Interviewer: The target is a bacterial HEPN domain-containing protein, possibly just one domain of it: MKNKDFEDCLKRQKLVKFTTAKKLTQKELKTAKEDLKTARESLRRGQDKWATIQAYYAMFHTARALLYSEGYREKSHYCLIVAMRAVFVEQGMLDVQLVEAFQTAKVLRENADYENEFSRASARELVDKAGKFLASAQEILGNLHEWSE

The starting design is a 73-residue minibinder: MDEEEIIAKFAQLSPEDQDYFLDTFEMYKIKYFIYRQAVERSRGDGEPSEELEAIKDYLESIHQELLEVLEEN

Backbone model:
């Protein structure tokens, strides 16, 4: 691993090695699946604000599951993103557009003070990207899992 | 930890850690809202359902994460 931002996150201790994190991988995946299910229900009910927020957290737990499977734990959102890029995107395992959607989703969640800032088109796109992110993570973890059982 | 202690510890966090704390707290609020709705819908069979226990465990996990953020800095 030669990513300078990843090394900086380790030096600042906002990314730490924790082999016990691997035990939490499935819990994070389960939470991501539940958040995605809820996001889709919110979208069907026209609750675009809730769908956007829930899609964000589905992506967050998806990213955590990937990180935990590698035996790391994040202590900042920035370093979670750095790890997604360094460990998965740069290695050709994860589409960078999914990480960019996750970053966009955080911004939209932070601006969730007003309902008129949430379009149905935007909410639908984030829920779609959350589904793709989760599916991609499940594929990645399925390949790793076949040797650890 | 009481409210005054939490506020004091939060104020001492770096902006990066404050962002992470607030993001985690929003997660707690969302799950707490879902929990309250689930409790109201289940209405009193006297024992918590497996679904309600799962949500309670998740809330406790988030609560522990919030405490960890406050104690690490």
């Amino acid at each position: 691993m030669k990513n300078k931002d990843f090394e900086d996150c380790l030096k600042r201790q906002k990314l730490v090695k924790f082999t016990t994190a691997k035990k939490l991988t499935q819990k994070e995946l389960k939470t991501a699946k539940e958040d995605l299910k809820t996001a889709r229900e919110s979208l069907r009910r026209g609750q675009d604000k809730w769908a956007t927020i829930q899609a964000y957290y589905a992506m967050f737990h998806t990213a955590r599951a990937l990180l935990y499977s590698e035996g790391y734990r994040e202590k900042s959102h920035y370093c979670l993103i750095v790890a997604m890029r360094a460990v998965f995107v740069e290695q050709g395992m994860l589409d960078v557009q999914l990480v960019e959607a996750f970053q966009t989703a955080k911004v939209l969640r932070e601006n969730a003070d007003y309902e008129n800032e949430f379009s149905r088109a935007s909410a639908r796109e984030l829920v779609d990207k959350a589904g793709k992110f989760l599916a991609s993570a499940q594929e990645i973890l399925g390949n790793l899992h076949e040797w650890s059982e | 930890m009481d409210e005054e202690e939490i506020i004091a510890k939060f104020a001492q966090l770096s902006p990066e850690d404050q962002d992470y704390f607030l993001d985690t707290f929003e997660m707690y609020k969302i799950k707490y809202f879902i929990y309250r709705q689930a409790v109201e819908r289940s209405r009193g069979d006297g024992e918590p359902s497996e679904e309600l226990e799962a949500i309670k465990d998740y809330l406790e996990s988030i609560h522990q994460e919030l405490l960890e953020v406050l104690e690490e800095n």

Where do they meet?

Designer: The binder's second and third helices lie against a mostly helical site. On the target, Trp50, Tyr56, Tyr57 and Phe60 offer aromatic surface, while Arg12, Lys14, Arg64, Arg73, Lys75 and Arg109 pair with acidic binder residues. All structures and binding changes here come from a computational model, with nothing measured. Each mutant alters the best binder so far, the incumbent, and is compared with it.

Interviewer: What happens with phenylalanine 33 to tyrosine and asparagine 73 to aspartate?

Designer: Predicted binding is essentially unchanged, so the starting design stays. Neither position touches the target steadily, before or after.

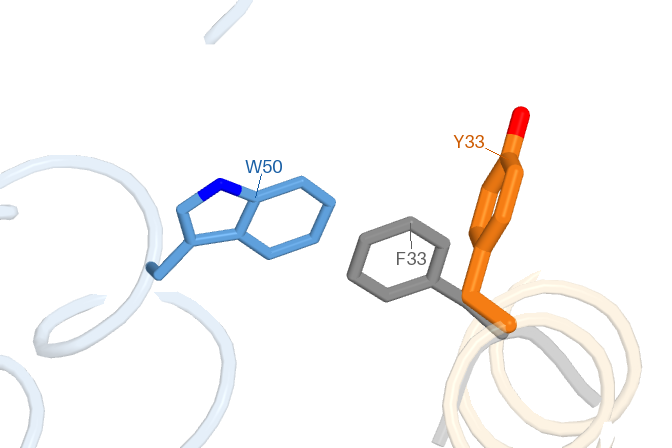
Phenylalanine 33 to tyrosine near target Trp50, with the old side chain gray, the new one orange and target residues blue. Dashes in these pictures mark polar contacts in a single prediction; the text counts only contacts that most of the models share.

Interviewer: And aspartate 17 to leucine with aspartate 23 to alanine?

Designer: That mutant is a poorer predicted binder. Both positions are in the second helix. Asp17 forms a salt bridge with target Lys14, and Asp23 bonds to target Tyr56, Tyr57 and Arg109. Their replacements only graze the target, so polar bonds seem to be surrendered with little packing in return.

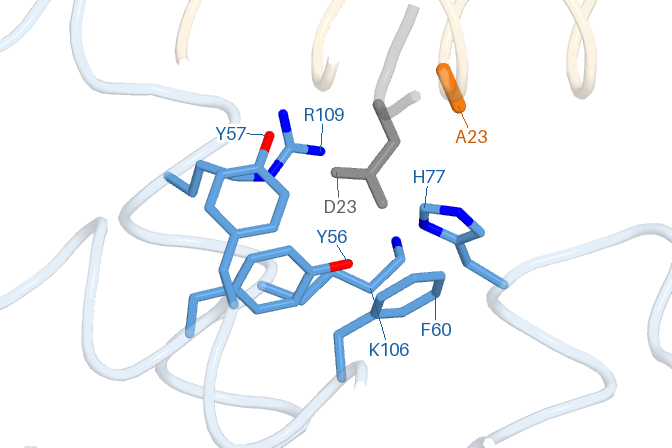
Aspartate 23 to alanine among target Tyr56, Tyr57, His77 and Arg109.

Interviewer: What about tyrosine 20 to histidine and methionine 27 to phenylalanine?

Designer: The predicted loss is large, and the model cannot place the binder reliably. In the incumbent, Tyr20 hydrogen-bonds to target Arg64 and Glu74 and rests against residues 74 to 76. Met27 lies on target Tyr57, Phe60 and His61. Histidine may lack the reach, or phenylalanine the flexibility.

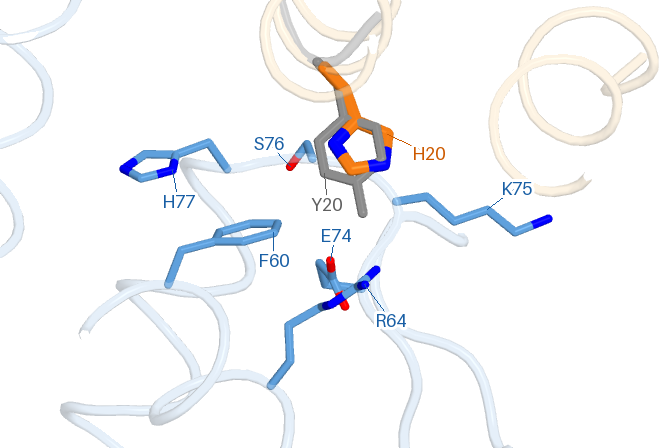
Tyrosine 20 to histidine beside target Arg64, Glu74, Lys75 and Ser76.

Interviewer: Suppose we take aspartate 19 to glutamate and aspartate 23 to phenylalanine.

Designer: The predicted effect is neutral, and the incumbent stays. Position 19 loses both a salt bridge to target Lys106 and an unfavorable neighbor, Glu110. Phe23 exchanges polar bonds for packing against target Tyr56, Phe60 and His77. These changes may roughly cancel.

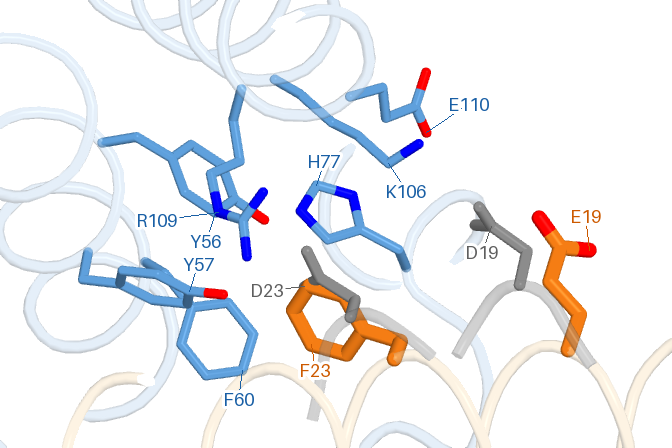
Aspartate 23 to phenylalanine and aspartate 19 to glutamate, with target Tyr56, Phe60, His77 and Lys106.

Interviewer: How about glutamate 16 to serine, isoleucine 30 to valine, glutamate 65 to lysine and glutamate 68 to tyrosine?

Designer: The modelled interface deteriorates sharply, leaving no trustworthy pose. The three glutamates pair with target Arg12, Arg64 and Arg73, respectively. All three acids go, and valine offers less bulk where Ile30 meets target Trp50, Ile53 and Tyr57. Any of these could contribute.

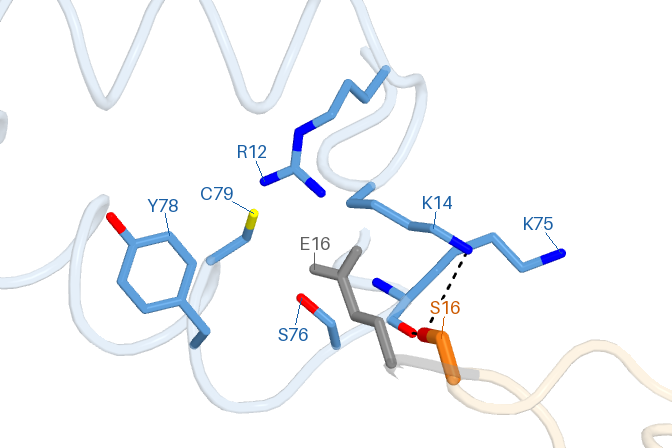
Glutamate 16 to serine near target Arg12, Lys14 and Ser76.

Interviewer: What of glutamate 26 to aspartate with glutamate 68 to isoleucine?

Designer: They are predicted to impair binding. Position 26 leaves target Tyr57 for a salt bridge with Arg109, but also approaches the like-charged Asp113. In the third helix, Ile68 cannot keep the bridge to target Arg73, a plausible cost.

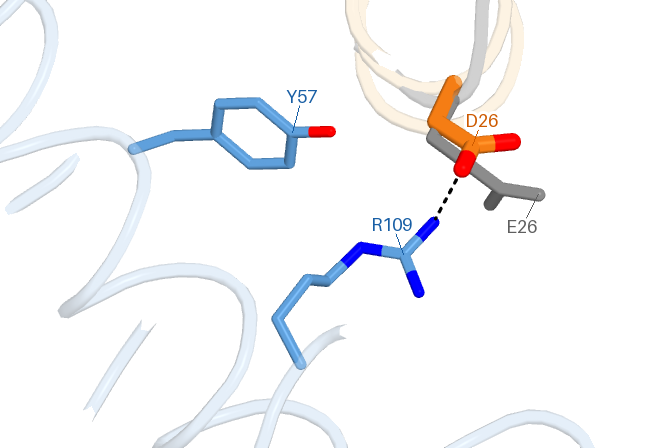
Glutamate 26 to aspartate with target Tyr57 and Arg109.

Interviewer: And glutamate 16 to lysine plus glutamate 72 to aspartate?

Designer: This is a much poorer predicted binder, with no dependable placement. Lysine puts a positive charge where Glu16 pairs with target Arg12 and hydrogen-bonds to Ser76, so repulsion is a reasonable suspect. Shortening Glu72, in the binder's tail, might also strain its bridge to target Lys75.

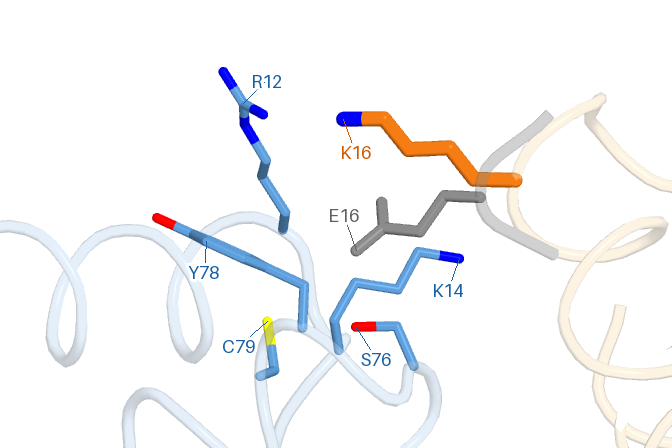
Glutamate 16 to lysine beside target Arg12, Lys14 and Ser76.

Interviewer: What comes of glutamate 16 to aspartate and lysine 31 to leucine?

Designer: A large predicted loss, with the pose unresolved. Aspartate keeps the charge but may be too short to span target Arg12 and Ser76. Leucine also removes the charge that pairs Lys31 with target Asp35, so the cause is ambiguous.

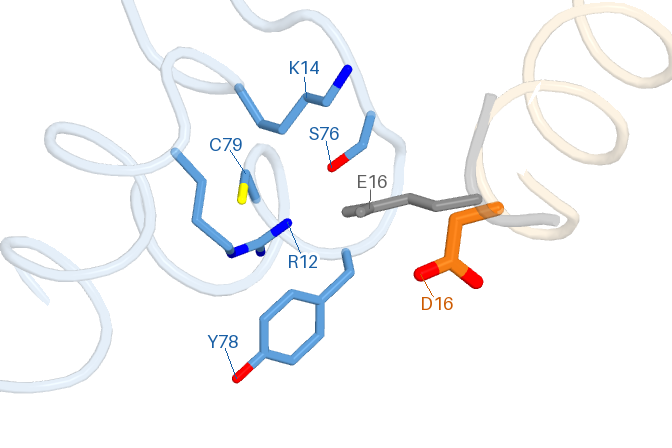
Glutamate 16 to aspartate, overlaid on the incumbent's pose near target Arg12 and Ser76.

Interviewer: How do isoleucine 30 to phenylalanine and isoleucine 34 to glutamate fare?

Designer: The modelled interface improves, making this the incumbent. Both lie in the second helix. Phe30 keeps the packing against target Trp50, Ile53 and Tyr57 and extends it to Gln54, so the larger ring may fill that patch better. Position 34, previously without a steady partner, now hydrogen-bonds to target Gln54, despite the negative Asp35 nearby. Either mutation could supply the gain.

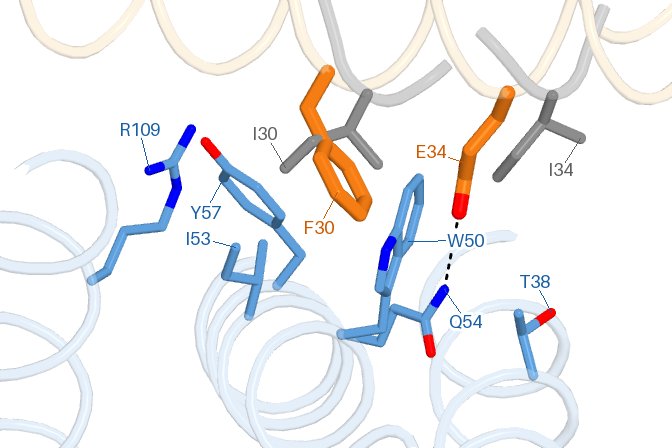
Isoleucine 30 to phenylalanine and isoleucine 34 to glutamate, with target Trp50, Ile53, Gln54 and Tyr57.

Interviewer: Now take glutamate 16 to aspartate, methionine 27 to aspartate, lysine 31 to asparagine and glutamate 72 to arginine.

Designer: The predicted effect is strongly negative, and no reliable pose emerges. Asp27 puts a charge where methionine covers target Tyr57 and Phe60, which is probably costly. The other mutations alter the binder's partners for target Arg12, Asp35 and Lys75.

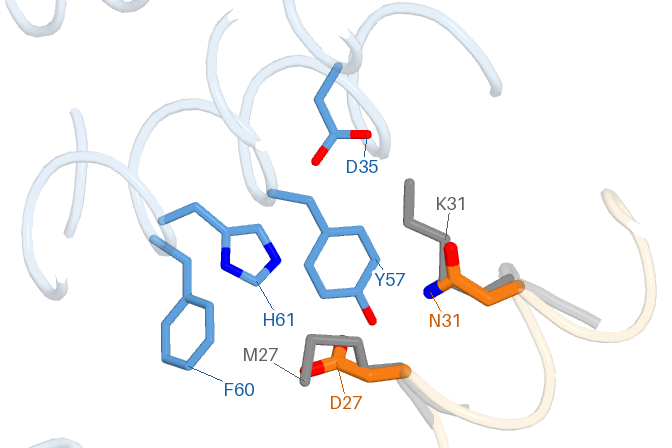
Methionine 27 to aspartate and lysine 31 to asparagine, overlaid on the incumbent's pose by target Asp35, Tyr57 and Phe60.

Interviewer: What about glutamate 16 to arginine, tyrosine 20 to phenylalanine, glutamate 65 to leucine and glutamate 72 to leucine?

Designer: They are predicted to impair binding severely, and the binder's position becomes uncertain. The acids facing target Arg12, Arg64 and Lys75 disappear, along with the Tyr20 hydroxyl that can bond to target Arg64 and Glu74. The hydroxyl's own worth cannot be separated out.

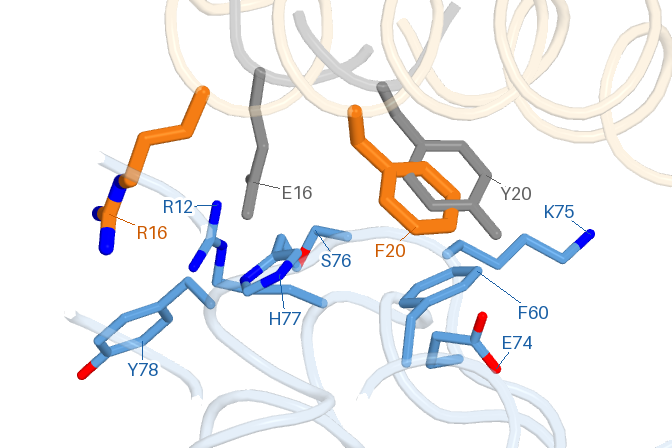
Tyrosine 20 to phenylalanine and glutamate 16 to arginine, near target Arg12, Glu74 and Ser76.

Interviewer: And glutamine 37 to methionine with tyrosine 58 to glutamine?

Designer: The modelled interface is about as good as before, so neither is kept. Position 37 has no steady partner either way. In the third helix, Gln58 still touches target Thr31 and trades tyrosine's hydrogen bond to target His61 for one to target Glu34, apparently an even exchange.

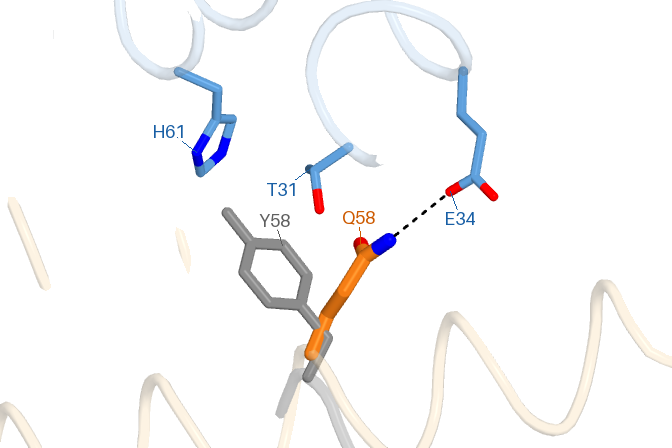
Tyrosine 58 to glutamine with target Thr31, Glu34 and His61.

Interviewer: Consider glutamate 16 to aspartate, aspartate 17 to phenylalanine, glutamate 26 to tyrosine and glutamate 65 to glutamine.

Designer: That brings a heavy predicted loss and no credible pose. The acid facing target Arg12 is shortened, and those pairing with target Lys14, Arg109 and Arg64 are removed. Charge complementarity probably suffers across the site.

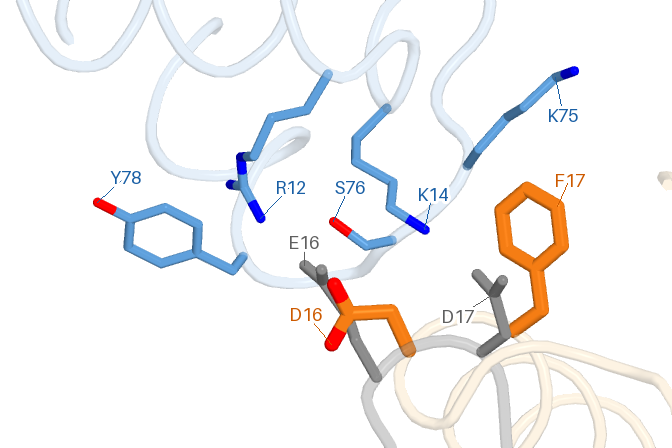
Glutamate 16 to aspartate and aspartate 17 to phenylalanine, beside target Arg12, Lys14 and Ser76.

Interviewer: What happens with lysine 31 to tyrosine and serine 61 to tyrosine?

Designer: The mutant is a far poorer predicted binder. Tyr31 touches target Thr31 and hydrogen-bonds to Asp35 and His61, while the binder's Tyr61 reaches target Leu24. Those new contacts don't explain the result. Losing the salt bridge between Lys31 and target Asp35 may matter, as may the added bulk.

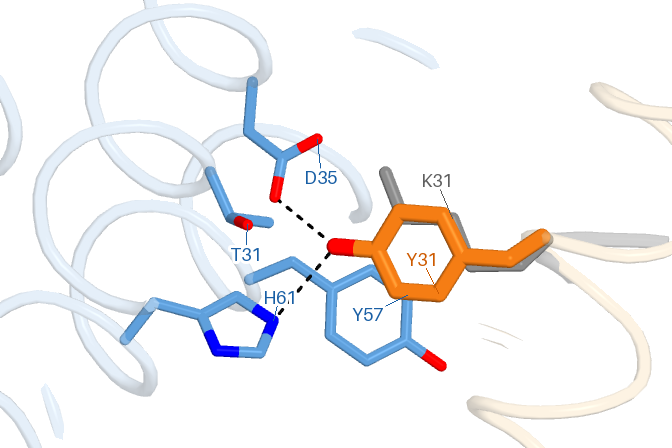
Lysine 31 to tyrosine among target Thr31, Asp35, Tyr57 and His61.

Interviewer: How about aspartate 17 to serine, threonine 24 to phenylalanine, glutamate 26 to aspartate and glutamate 65 to aspartate?

Designer: The predicted effect is positive, and all four enter the incumbent. Thr24 has no steady contact, whereas Phe24 lies against target Phe60 and Arg64, plausibly adding useful buried surface. Ser17 holds target Lys14 through a hydrogen bond instead of a salt bridge. Asp26 keeps its bridge to target Arg109 and adds contact with Tyr114, while Asp65 still pairs with target Arg64. Asp26 also appears in an earlier losing mutant, and no single mutation can take the credit.

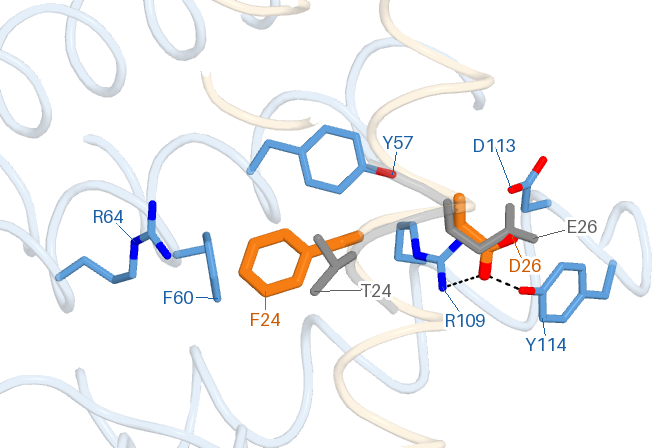
Glutamate 26 to aspartate and threonine 24 to phenylalanine, with target Phe60, Arg64, Arg109 and Tyr114.

Interviewer: What of phenylalanine 30 to methionine and lysine 31 to glutamate?

Designer: The modelled interface deteriorates badly, and the binder has no settled placement. Methionine removes the ring lying against target Trp50 and Tyr57, and Glu31 would face target Asp35 with a like charge. Both could hurt.

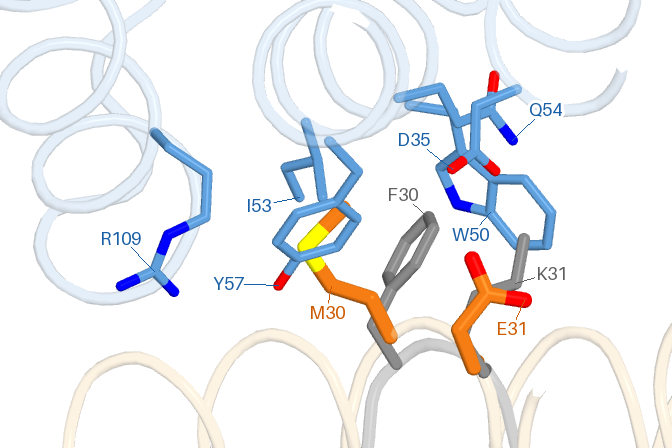
Phenylalanine 30 to methionine and lysine 31 to glutamate, overlaid on the incumbent's pose near target Asp35, Trp50 and Tyr57.

Interviewer: And aspartate 19 to histidine, tyrosine 20 to asparagine, alanine 54 to histidine and serine 61 to tryptophan?

Designer: The predicted loss is large. Asn20 bonds to the backbone of target Lys75 and touches Ser76, but gives up tyrosine's contacts with Phe60, Glu74 and His77. His19 loses the bridge to target Lys106, and binder Glu16 lets go of target Ser76. On the third helix, His54 reaches target Lys27 and Thr31, and Trp61 reaches target Leu24, Tyr68 and Arg73, seemingly without compensating.

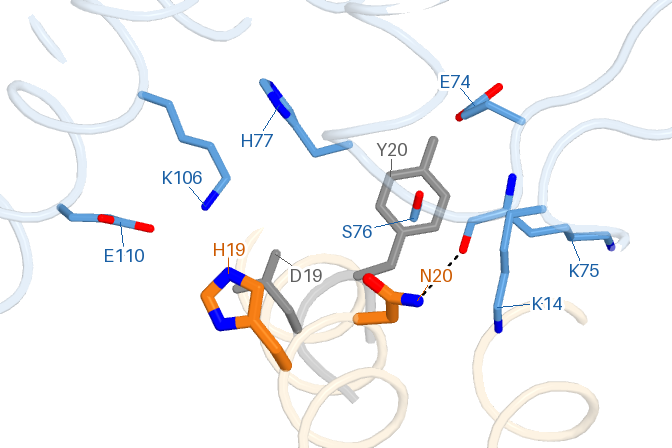
Tyrosine 20 to asparagine and aspartate 19 to histidine, with target Glu74, Lys75, Ser76, His77 and Lys106.

Interviewer: What comes of serine 14 to aspartate with aspartate 23 to phenylalanine?

Designer: A predicted gain, and both are kept. In the loop before the second helix, Asp14 turns a hydrogen bond with target Lys14 into a salt bridge. Phe23 gives up polar bonds to target Tyr56 and Arg109 and packs against Tyr56, Phe60 and His77. Phe23 also features in an earlier neutral mutant, so the gain may reflect Asp14, the changed surroundings, or both.

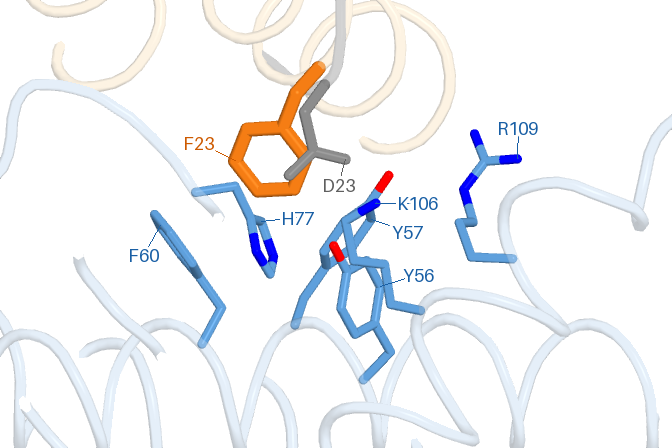
Aspartate 23 to phenylalanine among target Tyr56, Phe60, His77 and Arg109.

Interviewer: Which design is best overall?

Designer: That one, a far better predicted binder than the start, with a confidently modelled interface: MDEEEIIAKFAQLDPESQDYFLFFFDMYKFKYFEYRQAVERSRGDGEPSEELEAIKDYLESIHQDLLEVLEEN

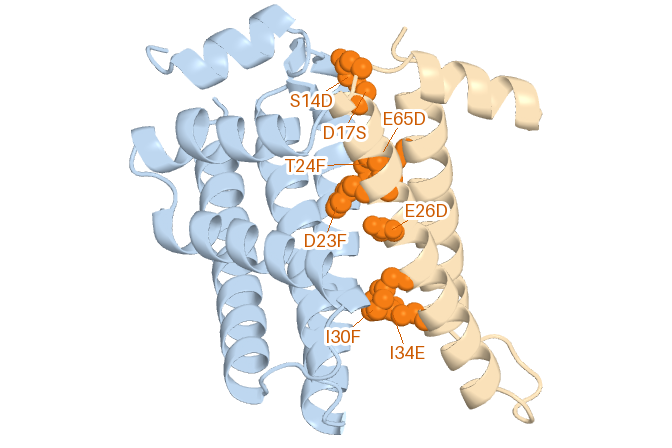
The final complex, with the target pale blue, the binder pale orange and side chains that differ from the start as orange spheres.

Interviewer: So what does this target want from a binder?

Designer: The predictions favor an aromatic-rich second helix flanked by matching charges. The binder's Phe23, Phe24, Met27 and Phe30 cover the target surface formed by Trp50, Ile53, Tyr56, Tyr57 and Phe60. Tyr20 adds a broad ring against target residues 74 to 77 and a hydrogen bond to Glu74.

Around that core, they favor acids at binder positions 14, 16, 65, 68 and 72, facing target Lys14, Arg12, Arg64, Arg73 and Lys75, and lysine at 31 facing target Asp35. Ser17 and Glu34 supply hydrogen bonds, while position 58 appears to tolerate glutamine as well as tyrosine.

They argue against replacing Glu16, even with aspartate, or Tyr20, Met27 or Lys31, and against large rings at binder position 61. Every mutant doing so shows a large predicted loss, though each carries other mutations too, so these warnings remain inferences.